Researcher: The target is an Acidobacteriota toxin of the RelE/StbE family, an mRNA interferase from a type II toxin-antitoxin system, possibly just one domain of it. The binder is a nanobody, and numbering runs sequentially along each chain rather than following an antibody scheme.

Target sequence: MKRIRWAAAAADDLEAIHDYLQKHYPASTKSTIHRLYDAARSLRRMPYRGRTGVTEGTRELVLAPLPYIIVYAVEQDVIHVFRVLHAAQDWQ

Starting nanobody: QVQLQESGGGLVQPGGSLRLSCAASGRTSSLDFMGWFRQAPGKGREFVASILIIDDSTDYTDSVKGRFTISRDNAKNTMYLQMNNLKPEDTATYYCARSEPGYLPEEPSDITHWGQGTQVTVSS

The predicted pose of the binder on its target:
Amino acid sequence: MKRIRWAAAAADDLEAIHDYLQKHYPASTKSTIHRLYDAARSLRRMPYRGRTGVTEGTRELVLAPLPYIIVYAVEQDVIHVFRVLHAAQDWQ
Amino acid sequence: QVQLQESGGGLVQPGGSLRLSCAASGRTSSLDFMGWFRQAPGKGREFVASILIIDDSTDYTDSVKGRFTISRDNAKNTMYLQMNNLKPEDTATYYCARSEPGYLPEEPSDITHWGQGTQVTVSS
């Protein structure tokens, strides 16, 4: 299986998401974080399940119904996660 | 900054049990993983078990499933590994491990902080 490596920006994104959820949706914070980690882990088995990304060489895993997108690339031995984006930030 | 201290290792007969402890100090995040790796003589460190701090969800390597249980006490900032039905192949140095957010703790290179290790020897 391929390894997963997170960029610092993606780790920062995850921390920002956690802080937002804890403040505004505390009851769903734990389950949402768990689902984000599970979605990233699924890329080991299914590295191409995400759609082709806007940036060349990237892919996007859309986590509907959760409003998150994992931006990543598939390399020979590594899946590199670049960002975890909030798909609908206008409703904050 | 993060300090990890293992304890609870020792010599045990096959079929026996041990409970390892890992006391953590310093700043921690609920988004971190904690876990256990082990190193048998002449081999690299291998993943044993992990626990996600925020929800205590766990993962185990196949060879220990059903025999080992990882848990933690948030108030004491301490993680445990209950090892039952120990076998000679479980003989190794066991290391407490912590990874930062985004680092899934499956390979040694995923780990940002290591303890010093505690020896577990299973022999008659």

What is the site like?

Modeller: It combines a strand, R3 to W6, with helical surface that includes the target's L14, E15, H18, K30, I33, H34, Y37, R41 and R44. Every structure and outcome here is computed, and none rests on a binding measurement. Each round is compared with the incumbent, the best design so far.

Researcher: The first replacement is D55H, in the binder's CDR2. What does the aspartate touch, and how does histidine fare?

Modeller: The starting design has no reliable pose, so D55 has no assignable partner. The variant ranks worse. Its placement is also uncertain, which leaves the cost of exchanging an acid for a ring unexplained.

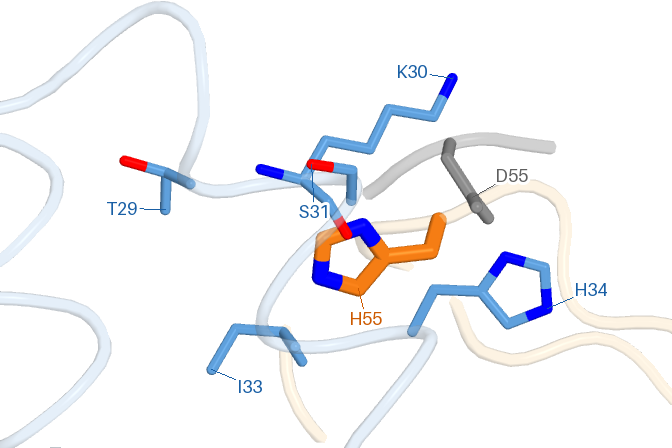
D55H near the target's K30, I33 and H34, with the old side chain gray, the new one orange and target residues blue. Only one of the repeated predictions is pictured each time, with dashes for its possible hydrogen bonds; a bond that most other predictions lack is treated as absent in the text.

Researcher: What about L52N, also in CDR2?

Modeller: L52 likewise has no known contacts, and predicted binding is reduced. The model still cannot place the nanobody. Losing a hydrophobic side chain may matter, but no contacts support that reading.

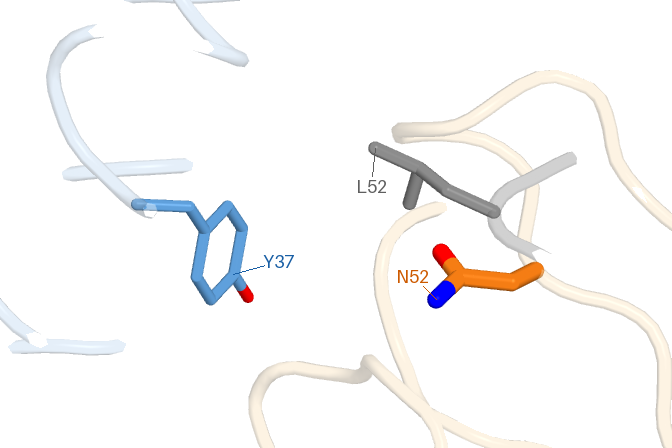
L52N beside the target's Y37.

Researcher: And L31D, in CDR1?

Modeller: Again the leucine's partners are undefined. Predicted affinity decreases, and no dependable pose emerges to show why a short, charged side chain is less suitable.

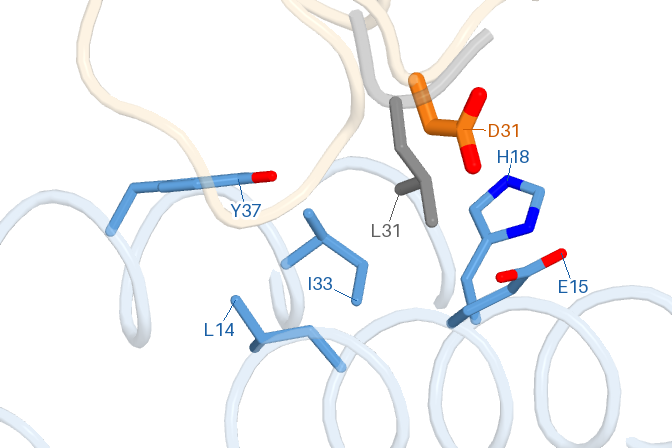
L31D with the target's L14, E15, H18, I33 and Y37.

Researcher: Next door in CDR1, what does S30G do?

Modeller: With no established contact for the serine to give up, predicted binding is essentially unchanged. The pose stays unresolved, and the starting design remains the incumbent.

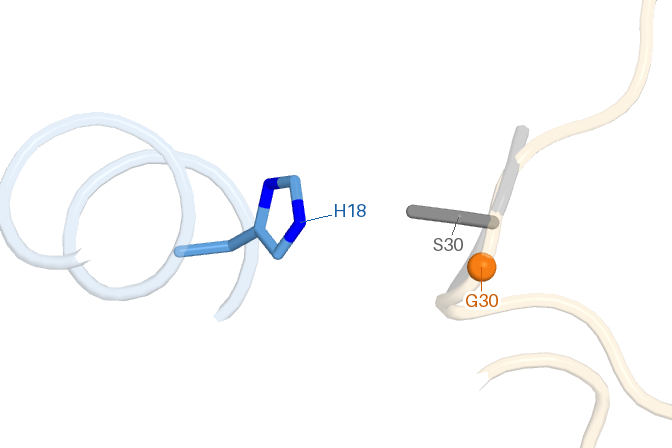
S30G near the target's H18.

Researcher: How about S30E at the same position?

Modeller: From that same unplaced serine, predicted affinity increases, and S30E is carried forward. The complex now has a credible pose, in which E30 lies against the target's H18 and hydrogen-bonds to it. Glutamate probably supplies the reach and the acceptor group that serine and glycine cannot offer this histidine.

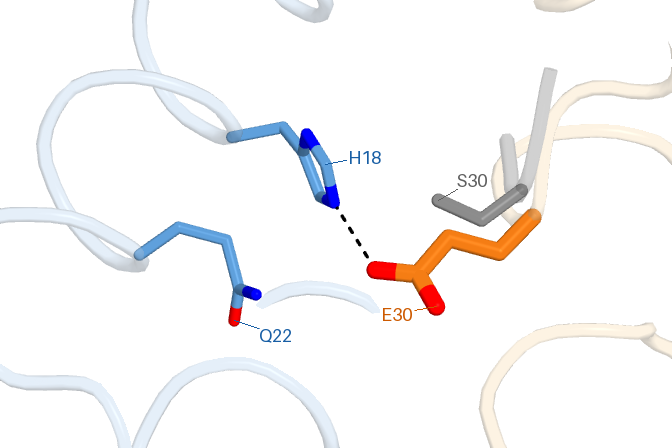
S30E with the target's H18 and Q22.

Researcher: What happens with L31K on this incumbent?

Modeller: L31 rests against the target's L14, E15, H18 and I33, and its backbone hydrogen-bonds to Y37. The lysine variant ranks far worse and loses the defined pose. Although E15 might seem a good partner for lysine, the charge probably sits badly against L14 and I33. That would fit the aspartate result too.

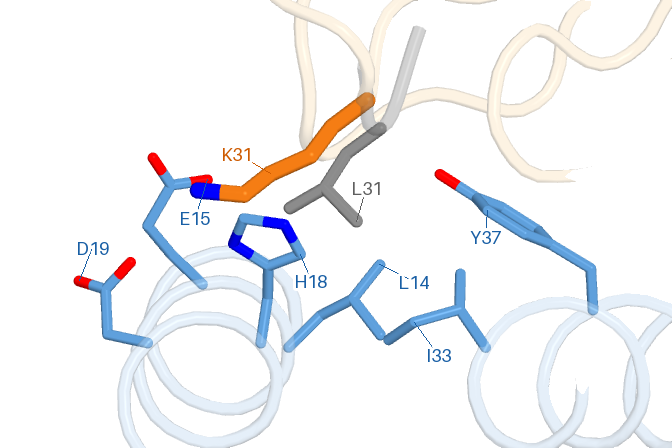
L31K, laid onto the earlier design's pose, with the target's L14, E15, H18, I33 and Y37.

Researcher: Staying in CDR1, what of F33R?

Modeller: The binder's F33 packs against the target's Y37. With arginine, the design is expected to be a weaker binder, and its placement becomes uncertain. A flexible, charged side chain is likely a poor substitute for an aromatic ring against that tyrosine.

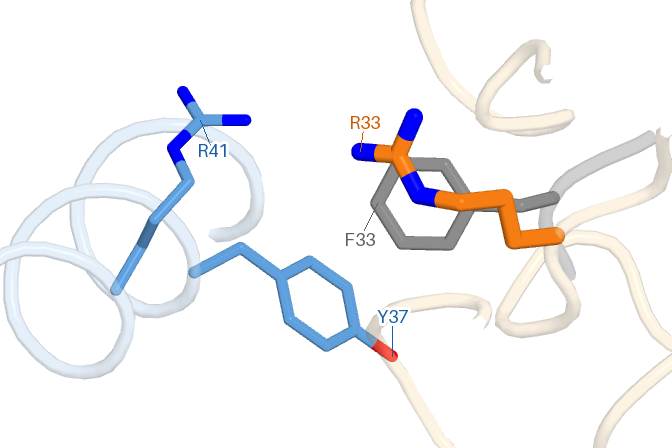
F33R with the target's Y37 and R41.

Researcher: How does D59R, in CDR2, compare?

Modeller: D59 has no persistent contact with the target. Predicted binding is improved, so R59 joins E30 in the incumbent. The new arginine packs against the target's R41 despite their like charges, and the binder's E106 gains a salt bridge to R41. Arginines can stack, and the nearby glutamate may offset their repulsion. Judging by charge alone would have favored the aspartate.

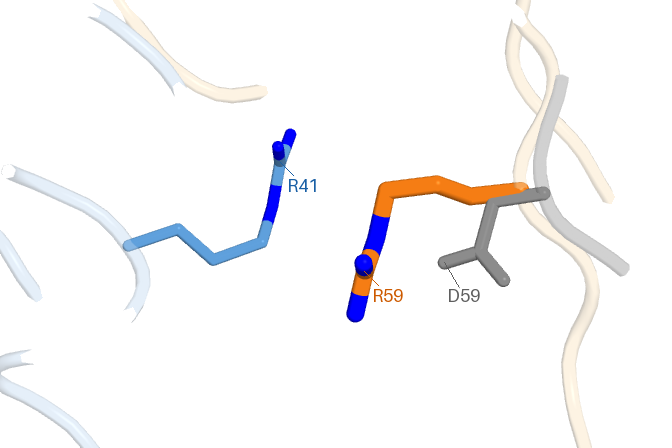
D59R beside the target's R41.

Researcher: In CDR3, what is the effect of G102Y?

Modeller: G102 hydrogen-bonds through its backbone to the target's W6 and Y37. Predicted affinity decreases sharply, and no convincing pose remains. Glycine probably lets the loop approach closely enough for those bonds, leaving little room for a ring.

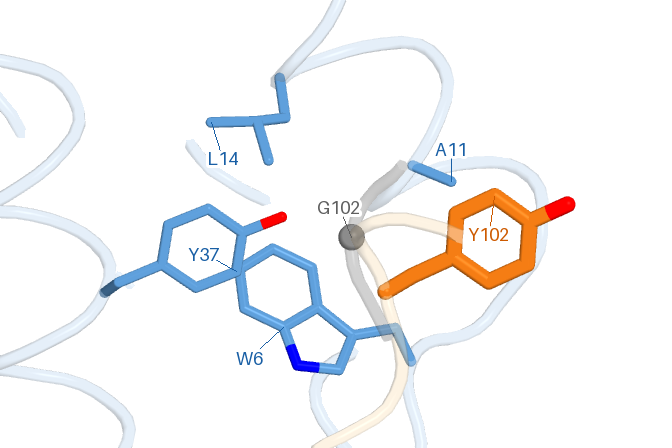
G102Y with the target's W6, A11, L14 and Y37.

Researcher: And its neighbor, with P101G?

Modeller: P101 lies against the target's E15. The variant ranks much worse. G101 only grazes the target's A11, while the binder's E106 stops packing on R44 and its S109 loses a hydrogen bond to R5. Changes so far along the loop suggest that proline holds CDR3 in shape as well as making its own contact.

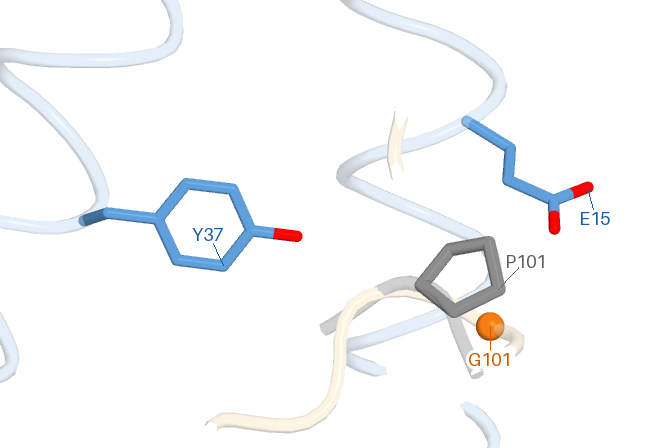
P101G with the target's E15 and Y37.

Researcher: What does I54L do in CDR2?

Modeller: I54 packs against the target's K30 and I33. Predicted binding is greatly reduced, even though leucine touches the same residues. Elsewhere the binder's D55 gains packing on K30, and its Y103 packs on and hydrogen-bonds to R5. However, G102 loses its backbone bond to Y37, and S109 its bond to R5. Moving the side chain's branch point may shift how the whole nanobody sits, though the contacts do not fully explain so large a drop.

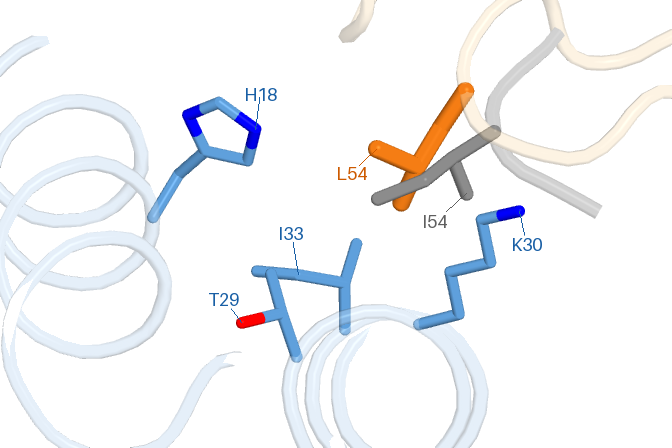
I54L with the target's H18, T29, K30 and I33.

Researcher: Back in CDR1, how does L31Y fare?

Modeller: In this incumbent, L31 contacts the target's E15, H18 and I33, with its backbone bonded to Y37. The tyrosine version is expected to be a much weaker binder, and it cannot be placed reliably. Taken with aspartate and lysine, this suggests a spot that needs both leucine's nonpolar character and its moderate size.

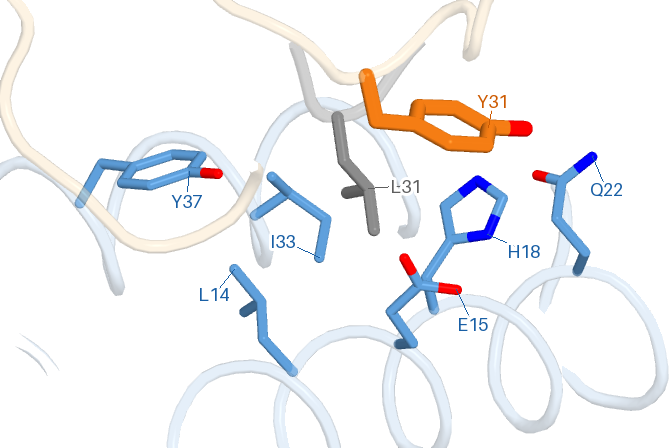
L31Y, laid onto the earlier design's pose, with the target's L14, E15, H18, I33 and Y37.

Researcher: What about P101Y?

Modeller: This again removes the proline resting on the target's E15. The design ranks worse, though by less than with glycine. Y101 packs on A11 instead, and the hydrogen bond from the binder's S109 moves from R5 to R3. Tyrosine may recover some packing, but neither replacement offers proline's backbone restraint.

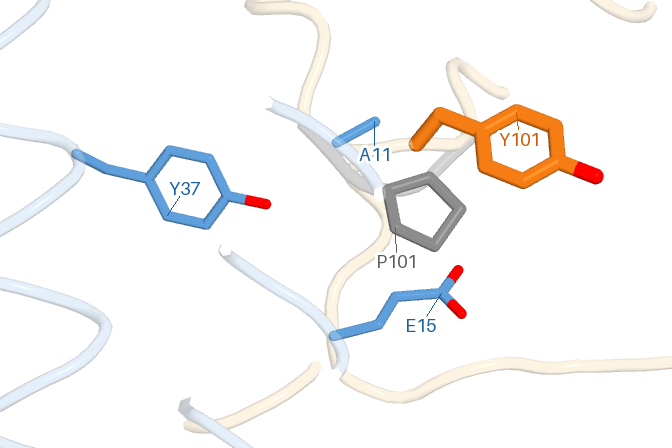
P101Y with the target's A11, E15 and Y37.

Researcher: What follows from E30T in CDR1?

Modeller: E30 packs on the target's H18 and hydrogen-bonds to it. Predicted affinity decreases steeply, and the pose becomes undefined, as it is with serine or glycine here. Threonine can form hydrogen bonds, so the likely problem is its shorter reach, its lack of charge, or both.

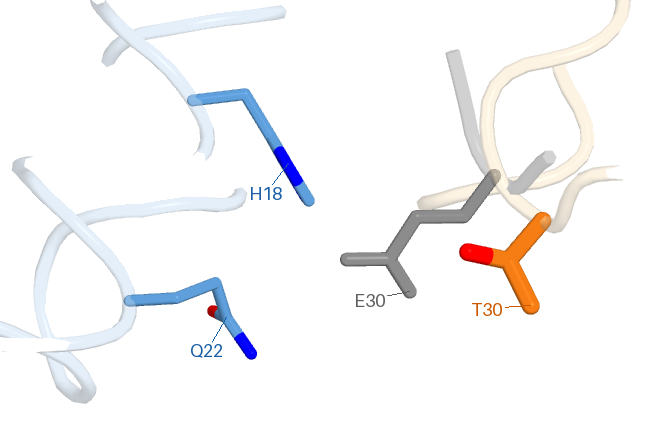
E30T, laid onto the earlier design's pose, with the target's H18 and Q22.

Researcher: And S57Y, in CDR2?

Modeller: S57 hydrogen-bonds to the target's H34. Predicted binding is heavily reduced, with no trustworthy pose left. Tyrosine keeps a hydroxyl but holds it much farther out, so it probably misses the histidine and crowds the helix.

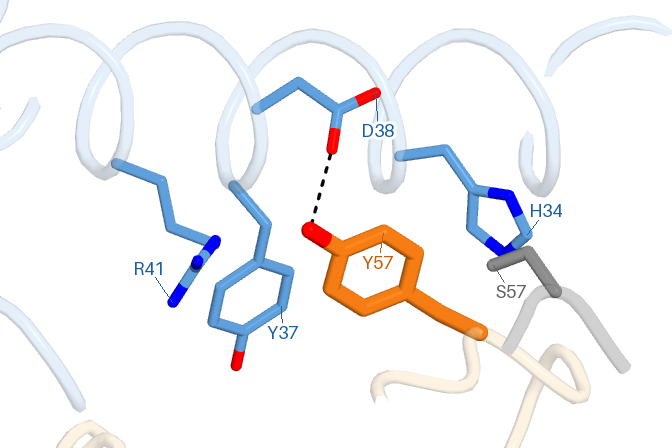
S57Y with the target's H34, Y37, D38 and R41.

Researcher: How does P105A, in CDR3, turn out?

Modeller: P105 makes no lasting contact with the target. The variant ranks far better and becomes the incumbent. Alanine has no stable contact either, but the binder's Y103 now packs on R5 and hydrogen-bonds to the backbone of W6, while E106 gives up its packing on R44. The benefit looks indirect: removing this proline may let the loop settle against the target's strand.

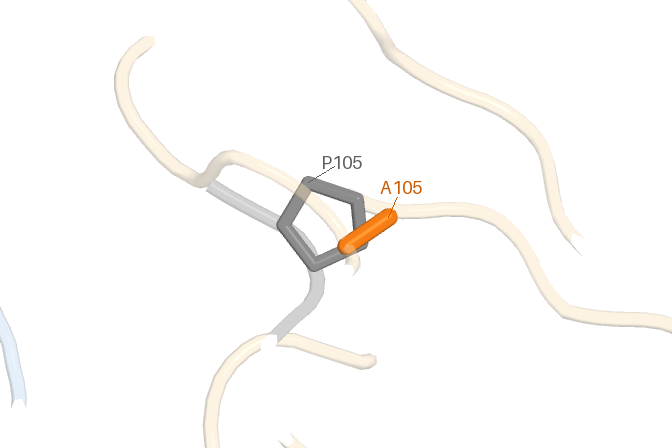
P105A, with no target residue close enough to be drawn.

Researcher: Which design is best overall?

Modeller: The one combining S30E, D59R and P105A. It ranks far better than the start, and its interface is predicted with confidence.

Final nanobody: QVQLQESGGGLVQPGGSLRLSCAASGRTSELDFMGWFRQAPGKGREFVASILIIDDSTRYTDSVKGRFTISRDNAKNTMYLQMNNLKPEDTATYYCARSEPGYLAEEPSDITHWGQGTQVTVSS

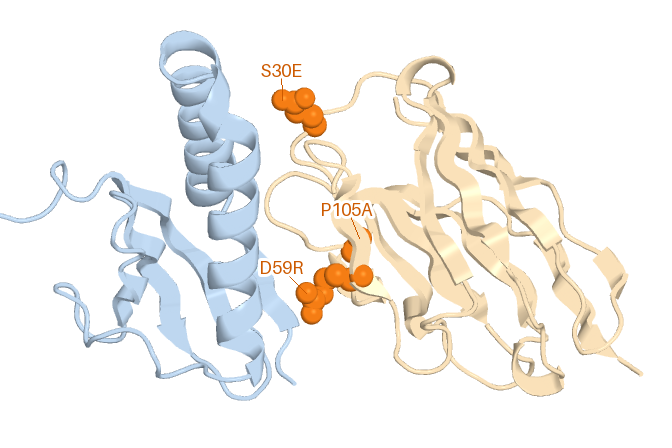
The whole final complex, with the target pale blue, the binder pale orange and side chains that differ from the start as orange spheres.

Researcher: So what does this target want from a binder?

Modeller: The predictions favor nonpolar packing around the target's Y37 and I33, edged by polar contacts. The binder's F33, L52 and L104 meet Y37, while L31 and I54 meet I33. Position 31 does best with leucine, 33 with its aromatic ring, and 54 with isoleucine, where even an isomer is costly.

At the edges, they favor glutamate at binder position 30 for the target's H18, and a small serine at 57 for H34, which D55 also hydrogen-bonds in the final model. The target's R41 accepts packing from R59 alongside a salt bridge from E106. R44 pairs with both E106 and E107, although those glutamates are not tested by replacement.

In CDR3, the models prefer proline at 101, glycine at 102 for its backbone bonds, and alanine over proline at 105, with Y103 lying against the target's R5 and W6. They argue against charge at 31 or 33, bulky rings at 31, 57 or 102, a short side chain at 30, and any loss of the proline at 101.